# Varying a nanobody against a high-potential iron-sulfur protein

The target is a high-potential iron-sulfur protein from Verrucomicrobiota: MNNRRQFLSRLVAGVPATMAGLAIAQTPPPPPVVKLEESDPVAMALGYKTDTTKVDSTKYPQHKPDQICADCALLTGAVKDGYAPCSAFGNKLVTEKGWCSVYVKRPEPAK

Starting nanobody, numbered sequentially rather than by an antibody scheme: EVQLVESGGGLVQPGGSLRLSCAASGGTDSSYVMGWFRQAPGKEREFVAAIEIGGDDTAYADSVKGRFTISADNSKNTAYLQMNSLKPEDTAVYYCAKFDENYNEDWGQGTLVTVSS

A model of the two together, with the target as the first chain:
Amino acid sequence: MNNRRQFLSRLVAGVPATMAGLAIAQTPPPPPVVKLEESDPVAMALGYKTDTTKVDSTKYPQHKPDQICADCALLTGAVKDGYAPCSAFGNKLVTEKGWCSVYVKRPEPAK
Amino acid sequence: EVQLVESGGGLVQPGGSLRLSCAASGGTDSSYVMGWFRQAPGKEREFVAAIEIGGDDTAYADSVKGRFTISADNSKNTAYLQMNSLKPEDTAVYYCAKFDENYNEDWGQGTLVTVSS
């Protein structure tokens, strides 16, 4: 009796385990070229403002005027031309003087 | 080489709890930020929570505030995400990430959390 089940079980064993982990574990999203807009639904959900001085501190009582995106730990690139990629927004570009509600101060370099 | 080892994912009923762990190794930093992100099928990866290792700062997405708690054990370079009051919409692959002072980002392999009756 010709039995294709033997070949199918061998194909299943050879395919998924070795290659799938590579694609999943090591690929954060690439930095987008797109500037984040305050009207973006995620930006609105996180209270993003392009200017930290415009943040409504009654809605965000944790906000302090010296908090800006430029010193946020979630940046994935240095500020360039007033913008930087931020991991909280899929690496869309945030303004250096901006702010959002998930701001975390970037660790200081070792001295 | 920085390595992030995630654990704690699984299947849980609505209203249940899970605790995720992320252990970082291979770095030389005295201070860095560890975060959790999640990606549900057909959606973009979204921020969940972050904590400063070596300090006290935390941040949470509004969708998880009051239900999830991020914490850390600095002696073990490990961050934890306690997830309470889980809902079906919390179903996602949860990724741990590390951010250092030089804009480097390192990612774990992801751990699946399924919230289903």

All structures and binding changes described here are computed predictions, not measurements.

## 1. E101S + Y103F

The binding outlook for E101S + Y103F is likely positive. In the binder's CDR3, serine keeps the glutamate's contact with target P109 while shedding a negative charge. Phenylalanine covers the same target patch as tyrosine (L75, T76, G77, A78 and R106) but loses the hydrogen bond to R106. Either replacement could account for the gain, and this variant becomes the parent sequence.

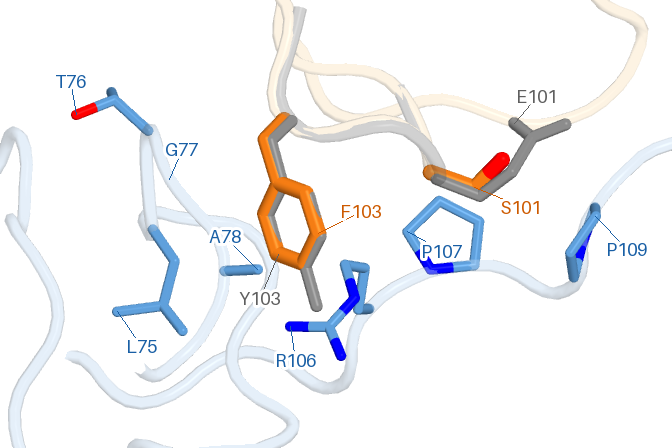
Y103F and E101S near target L75 to A78, R106 and P109, with old side chains gray, new ones orange and target residues blue. Here and below, any dashes link polar atoms that lie close in one sampled model; the description keeps to bonds found in a majority of the models.

## 2. D100N + S101G

Predicted affinity for the D100N + S101G variant stays about the same. Binder residue 100 grazes target R106 as aspartate, and both R106 and P107 as asparagine. Glycine trades the serine's packing on target P109 for light contacts with R106, P107 and P109. Neither original side chain appears essential, and the parent sequence stands.

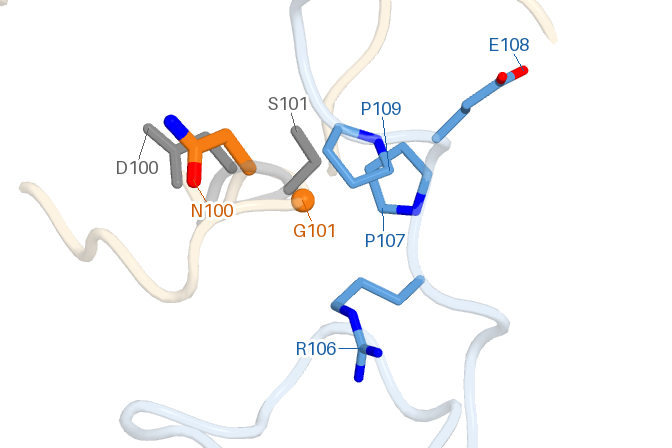
S101G and D100N beside target R106 to P109.

## 3. E105T

Incorporating E105T is expected to boost affinity. The binder's glutamate packs against target T76, which the shorter, neutral threonine only brushes. Elsewhere, binder V33 gains contact with target V104, and binder F99 with target A73. Removing a long, charged side chain may let the neighboring surfaces settle closer together. E105T joins the parent sequence.

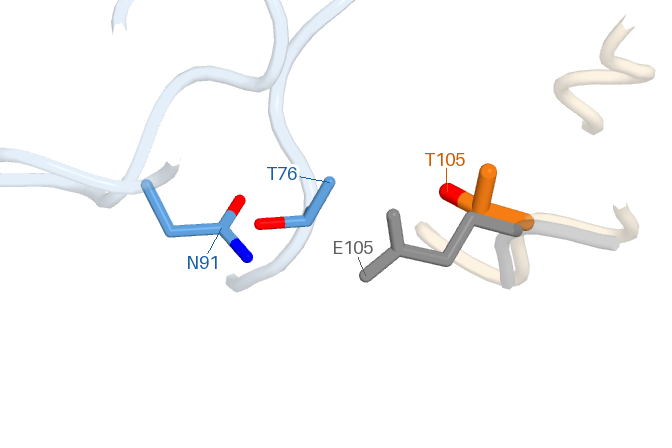
E105T with target T76 and N91.

## 4. D57V

The D57V variant shows reduced predicted binding. In CDR2, the aspartate lightly touches target V104 and K105, whereas valine reaches only V104. Binder V33 also loses its packing on V104. An acidic group may suit the nearby lysine better than a hydrophobic one does, although no salt bridge is evident. D57 stays.

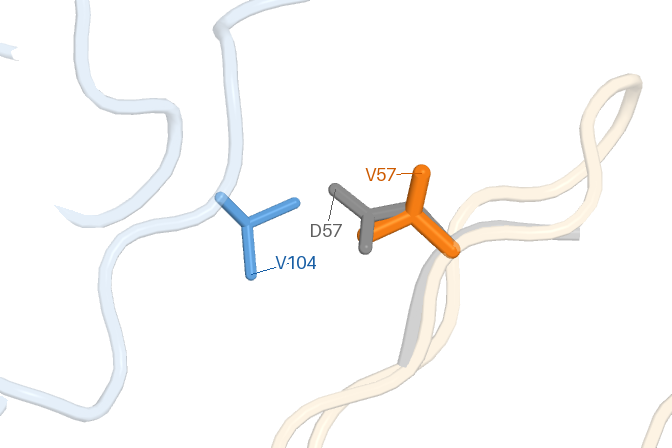
D57V near target V104, with the old binder laid onto the new pose.

## 5. S31M + F99I + T105Y

For S31M + F99I + T105Y, the binding outlook is likely strongly negative. The variant cannot be placed reliably on the target, so its contacts are unknown. In the parent sequence, binder S31 and T105 merely brush target P107 and T76, respectively, while binder F99 packs on A73, L74 and S87. Losing that ring is a plausible cause, but so is added bulk at the other two positions. None of these replacements is kept.

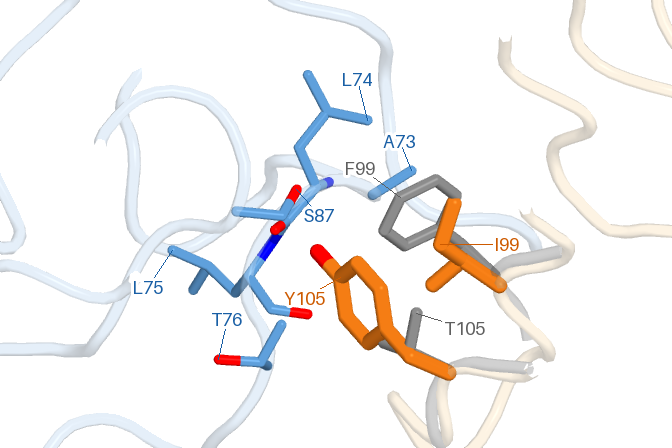
T105Y and F99I near target A73 to T76 and S87, with the variant laid onto the earlier design's pose.

## 6. A59G + F99G

Predicted affinity for the A59G + F99G variant drops sharply. No dependable binding arrangement emerges. The glycines remove the binder's methyl group from target V102 and its aromatic ring from target A73, L74 and S87. They probably leave gaps and loosen the backbone, though their separate effects are unknown. The parent sequence is unchanged.

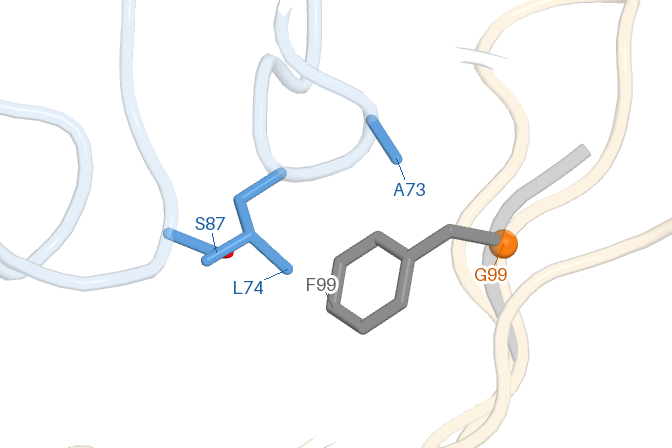
F99G near target A73, L74 and S87, with the variant laid onto the earlier design's pose.

## 7. A50V + A59S + D106E

Incorporating A50V + A59S + D106E is expected to reduce affinity greatly. Binder V50 packs on target V104, which alanine only grazes. Binder S59 retains the contact with target V102 and adds a hydrogen bond to the backbone of target Y103. Binder residue 106 makes no lasting contact in either form. These apparent gains do not explain the decline, and the variant is set aside.

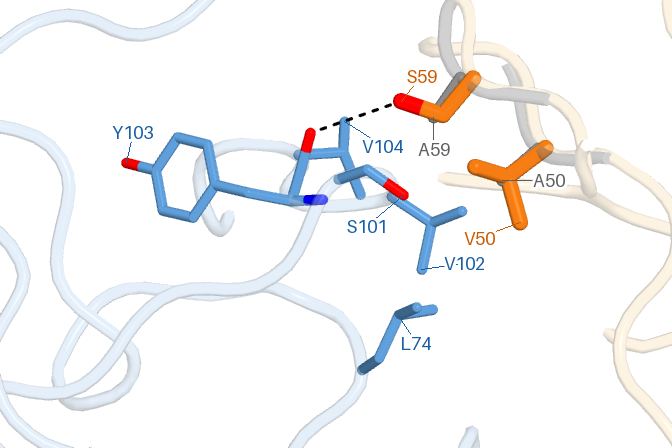
A59S and A50V with target L74 and S101 to V104.

## 8. Y32H + F99L

The Y32H + F99L variant shows much weaker predicted binding. In CDR1, histidine skims target P107 just as tyrosine does. Leucine at binder position 99 holds target L74 but loses A73 and S87, and binder V33 loses target V104. This suggests that a branched aliphatic group cannot span the surface a flat ring covers, although Y32H may contribute too. Neither is carried forward.

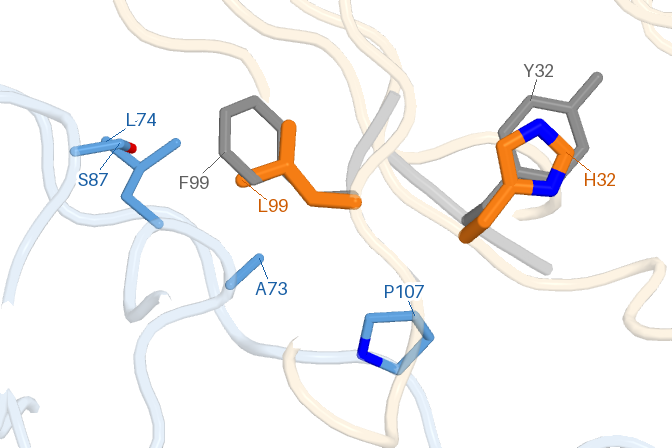
F99L and Y32H with target A73, L74, S87 and P107.

## 9. F99Y + S101Y + F103Y

The binding outlook for F99Y + S101Y + F103Y is likely neutral. Binder Y99 preserves the ring's packing and adds a hydrogen bond to target S87. Binder Y101 extends from target P109 along R106 to E108 and makes a backbone hydrogen bond with R106, while binder Y103 restores its own bond to that arginine. Binder V33 also gains target P107, and binder D57 packs on target V104 and bonds to the K105 backbone.

The extra contacts bring no clear predicted benefit, perhaps because polar groups must give up water to form them. The parent sequence stands.

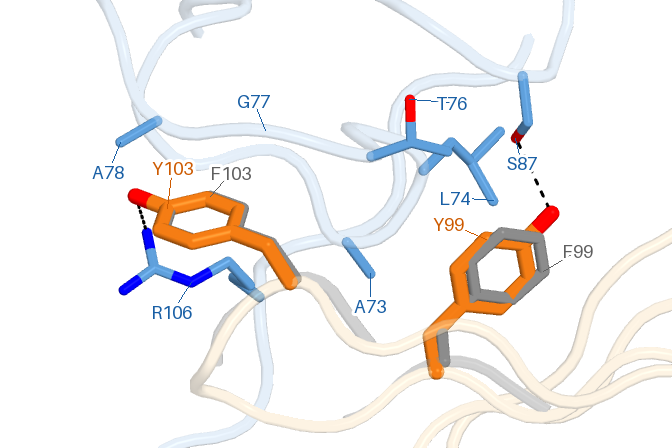
F103Y and F99Y with target A73, L74, T76 to A78, S87 and R106.

## 10. V33I + D57T + S101T

Predicted affinity for the V33I + D57T + S101T variant goes down. Binder I33 and T101 keep their predecessors' contacts, and both add target P107. Binder T57 packs on target V104 but no longer touches K105, and binder F99 loses target A73. The added bulk may displace the ring, or the missing aspartate may matter, as with D57V. The variant is not kept.

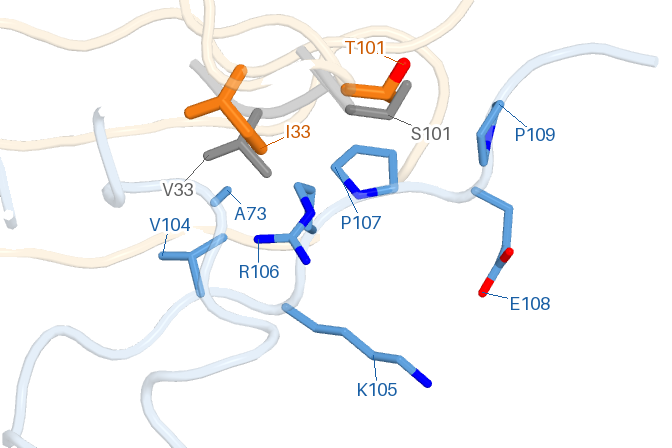
V33I and S101T with target A73 and V104 to P109.

## 11. F103Y + D106E

Incorporating F103Y + D106E is not expected to alter affinity appreciably. The binder's tyrosine covers the same patch as phenylalanine and regains the hydrogen bond to target R106. Binder E106, like the aspartate, has no persistent contact, while binder D57 gains packing on target V104. The hydroxyl seems optional, which points toward E101S as the useful replacement in variant 1. The parent sequence stays as it is.

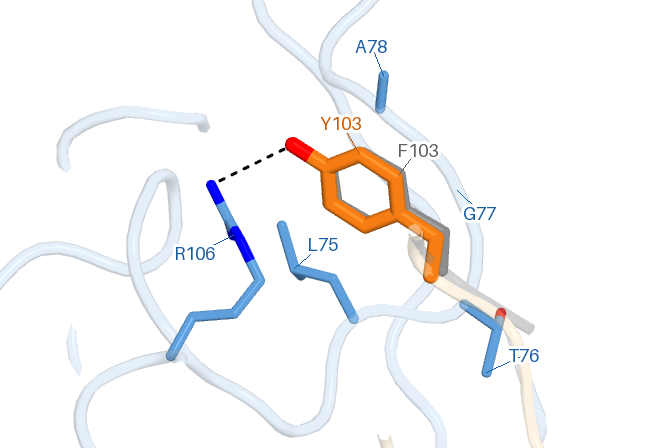
F103Y with target L75 to A78 and R106.

## 12. V33L + A59W + F99Q

The V33L + A59W + F99Q variant shows greatly reduced predicted binding. Its position on the target is too uncertain to assign contacts. The replacements reshape the binder side chain on target A73 and V104, introduce a large ring where alanine meets target V102, and swap the ring on target L74 for a polar amide. Any of these could disrupt the fit, and none is retained.

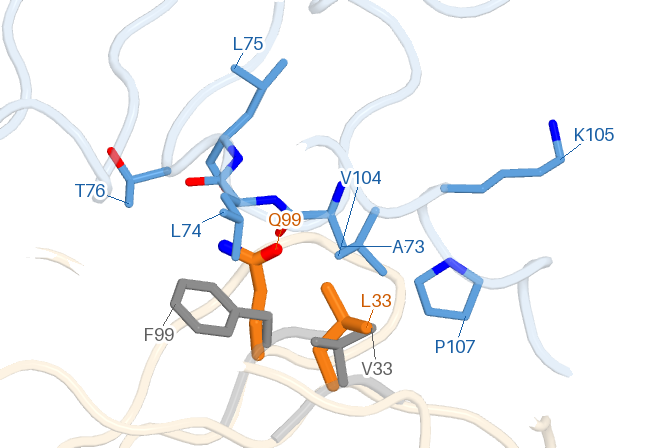
F99Q and V33L near target A73 to T76, V104, K105 and P107, with the variant laid onto the earlier design's pose.

## 13. D29E + A59K + F103Y

For D29E + A59K + F103Y, the binding outlook is likely positive. Binder E29 just reaches target A110, where aspartate has no steady contact. Binder K59 extends the alanine's packing from target V102 to Y103 and V104, and hydrogen-bonds to the backbone of target Y103. The binder's own Y103 bonds to target R106 but loses T76, and binder V33 loses target V104.

Lysine's long hydrocarbon stem suits a surface with two valines, making A59K a plausible contributor, though it is not isolated. Its hydrogen bond is unlikely to be the whole explanation, since S59 also makes one in variant 7. All three replacements enter the parent sequence.

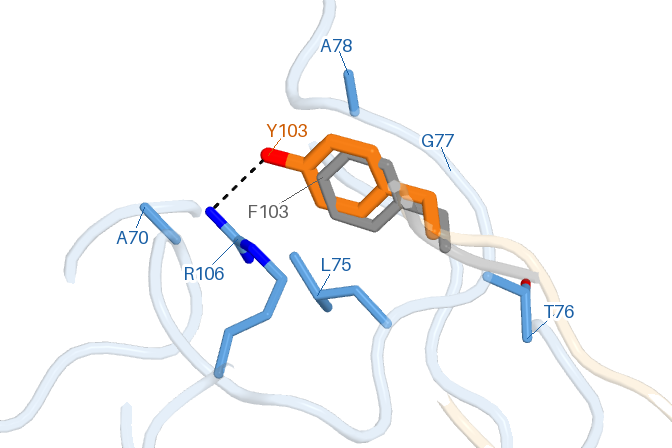
F103Y with target A70, L75 to A78 and R106.

## 14. E52D + Y103H

Predicted affinity for the E52D + Y103H variant is essentially unchanged. Either acid at binder position 52 only grazes target V104. Histidine keeps the tyrosine's packing on target L75, G77, A78 and R106 without the hydrogen bond. Binder V33 regains target V104, while binder S101 loses a contact with target P107 that it makes in the parent sequence. Ring packing again seems more important than the hydroxyl, and the variant is not adopted.

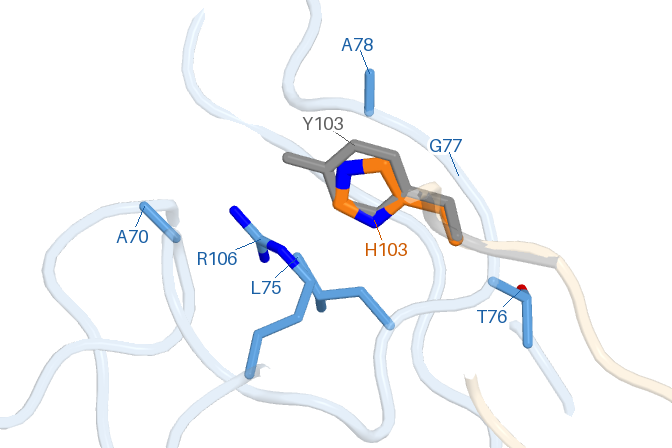
Y103H with target A70, L75 to A78 and R106.

## 15. S31D

Incorporating S31D is expected to leave affinity about the same. Serine and aspartate both make only glancing contact with target P107. This binder position probably lies at the rim of the interface, where a charge can remain in water. S31 stays.

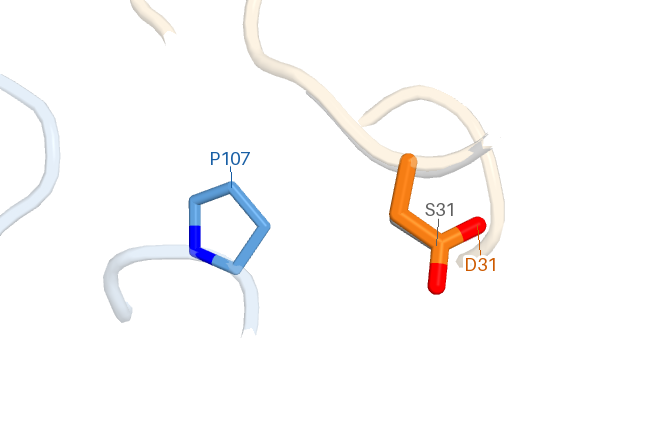
S31D beside target P107.

## 16. S101E

The S101E variant shows weaker predicted binding. The binder's serine packs on target P107 and P109, but glutamate keeps only P109. The prolines offer a carboxylate no partner, and target E108 between them may repel it. This isolated reversal supports a benefit from E101S in variant 1, and serine is retained.

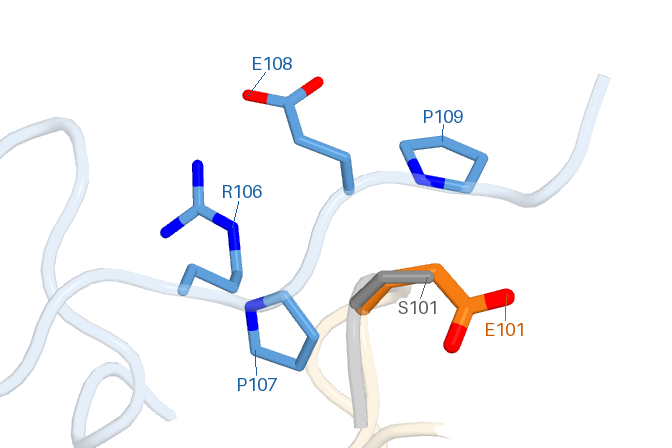
S101E beside target R106 to P109.

## 17. F99M

The binding outlook for F99M is likely negative. Methionine keeps the contact with target L74 but gives up A73 and S87, as leucine does in variant 8. With no other replacement involved, this is the clearest sign that binder position 99 needs a ring's breadth as well as hydrophobicity. F99 stays.

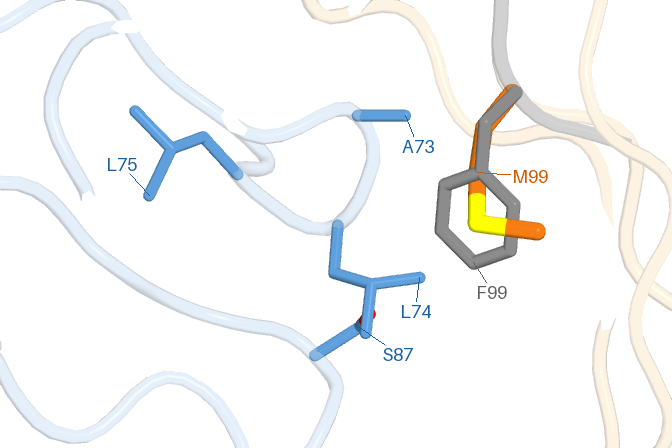
F99M with target A73 to L75 and S87.

## What the predictions favor

The best design is variant 13, which carries D29E + A59K + E101S + E105T and is predicted to bind far better than the starting nanobody, with a confidently modelled interface.

Its sequence is: EVQLVESGGGLVQPGGSLRLSCAASGGTESSYVMGWFRQAPGKEREFVAAIEIGGDDTKYADSVKGRFTISADNSKNTAYLQMNSLKPEDTAVYYCAKFDSNYNTDWGQGTLVTVSS

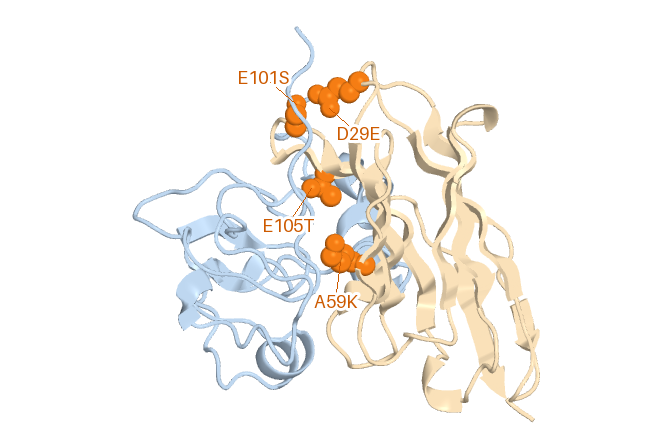
The whole final complex, with the target pale blue, the binder pale orange and side chains that differ from the start as orange spheres.

The predictions favor aromatic rings at two CDR3 positions. Binder position 99 spans target A73, L74 and S87 as phenylalanine or tyrosine, and every variant lacking a ring there fares worse. Binder position 103 covers target L75, G77, A78 and R106, where tyrosine, phenylalanine and histidine appear comparable.

Around these rings, binder V33 meets target A73, framework F37 meets target S87, and framework F47 meets target L74, A88 and V102. The two framework residues are never varied, so their preferences are unknown. Lysine at binder position 59 fits along target V102 to V104, although its benefit is seen only alongside other replacements.

Small, neutral side chains are favored over glutamate at two binder positions: serine at 101, against target P107 and P109, and threonine at 105, beside target T76. Aspartate is worth keeping at binder position 57, near target K105. The replacements to avoid are non-aromatic residues at 99, glutamate at 101 or 105, and valine at 57. Extra contacts or hydrogen bonds do not by themselves ensure stronger predicted binding.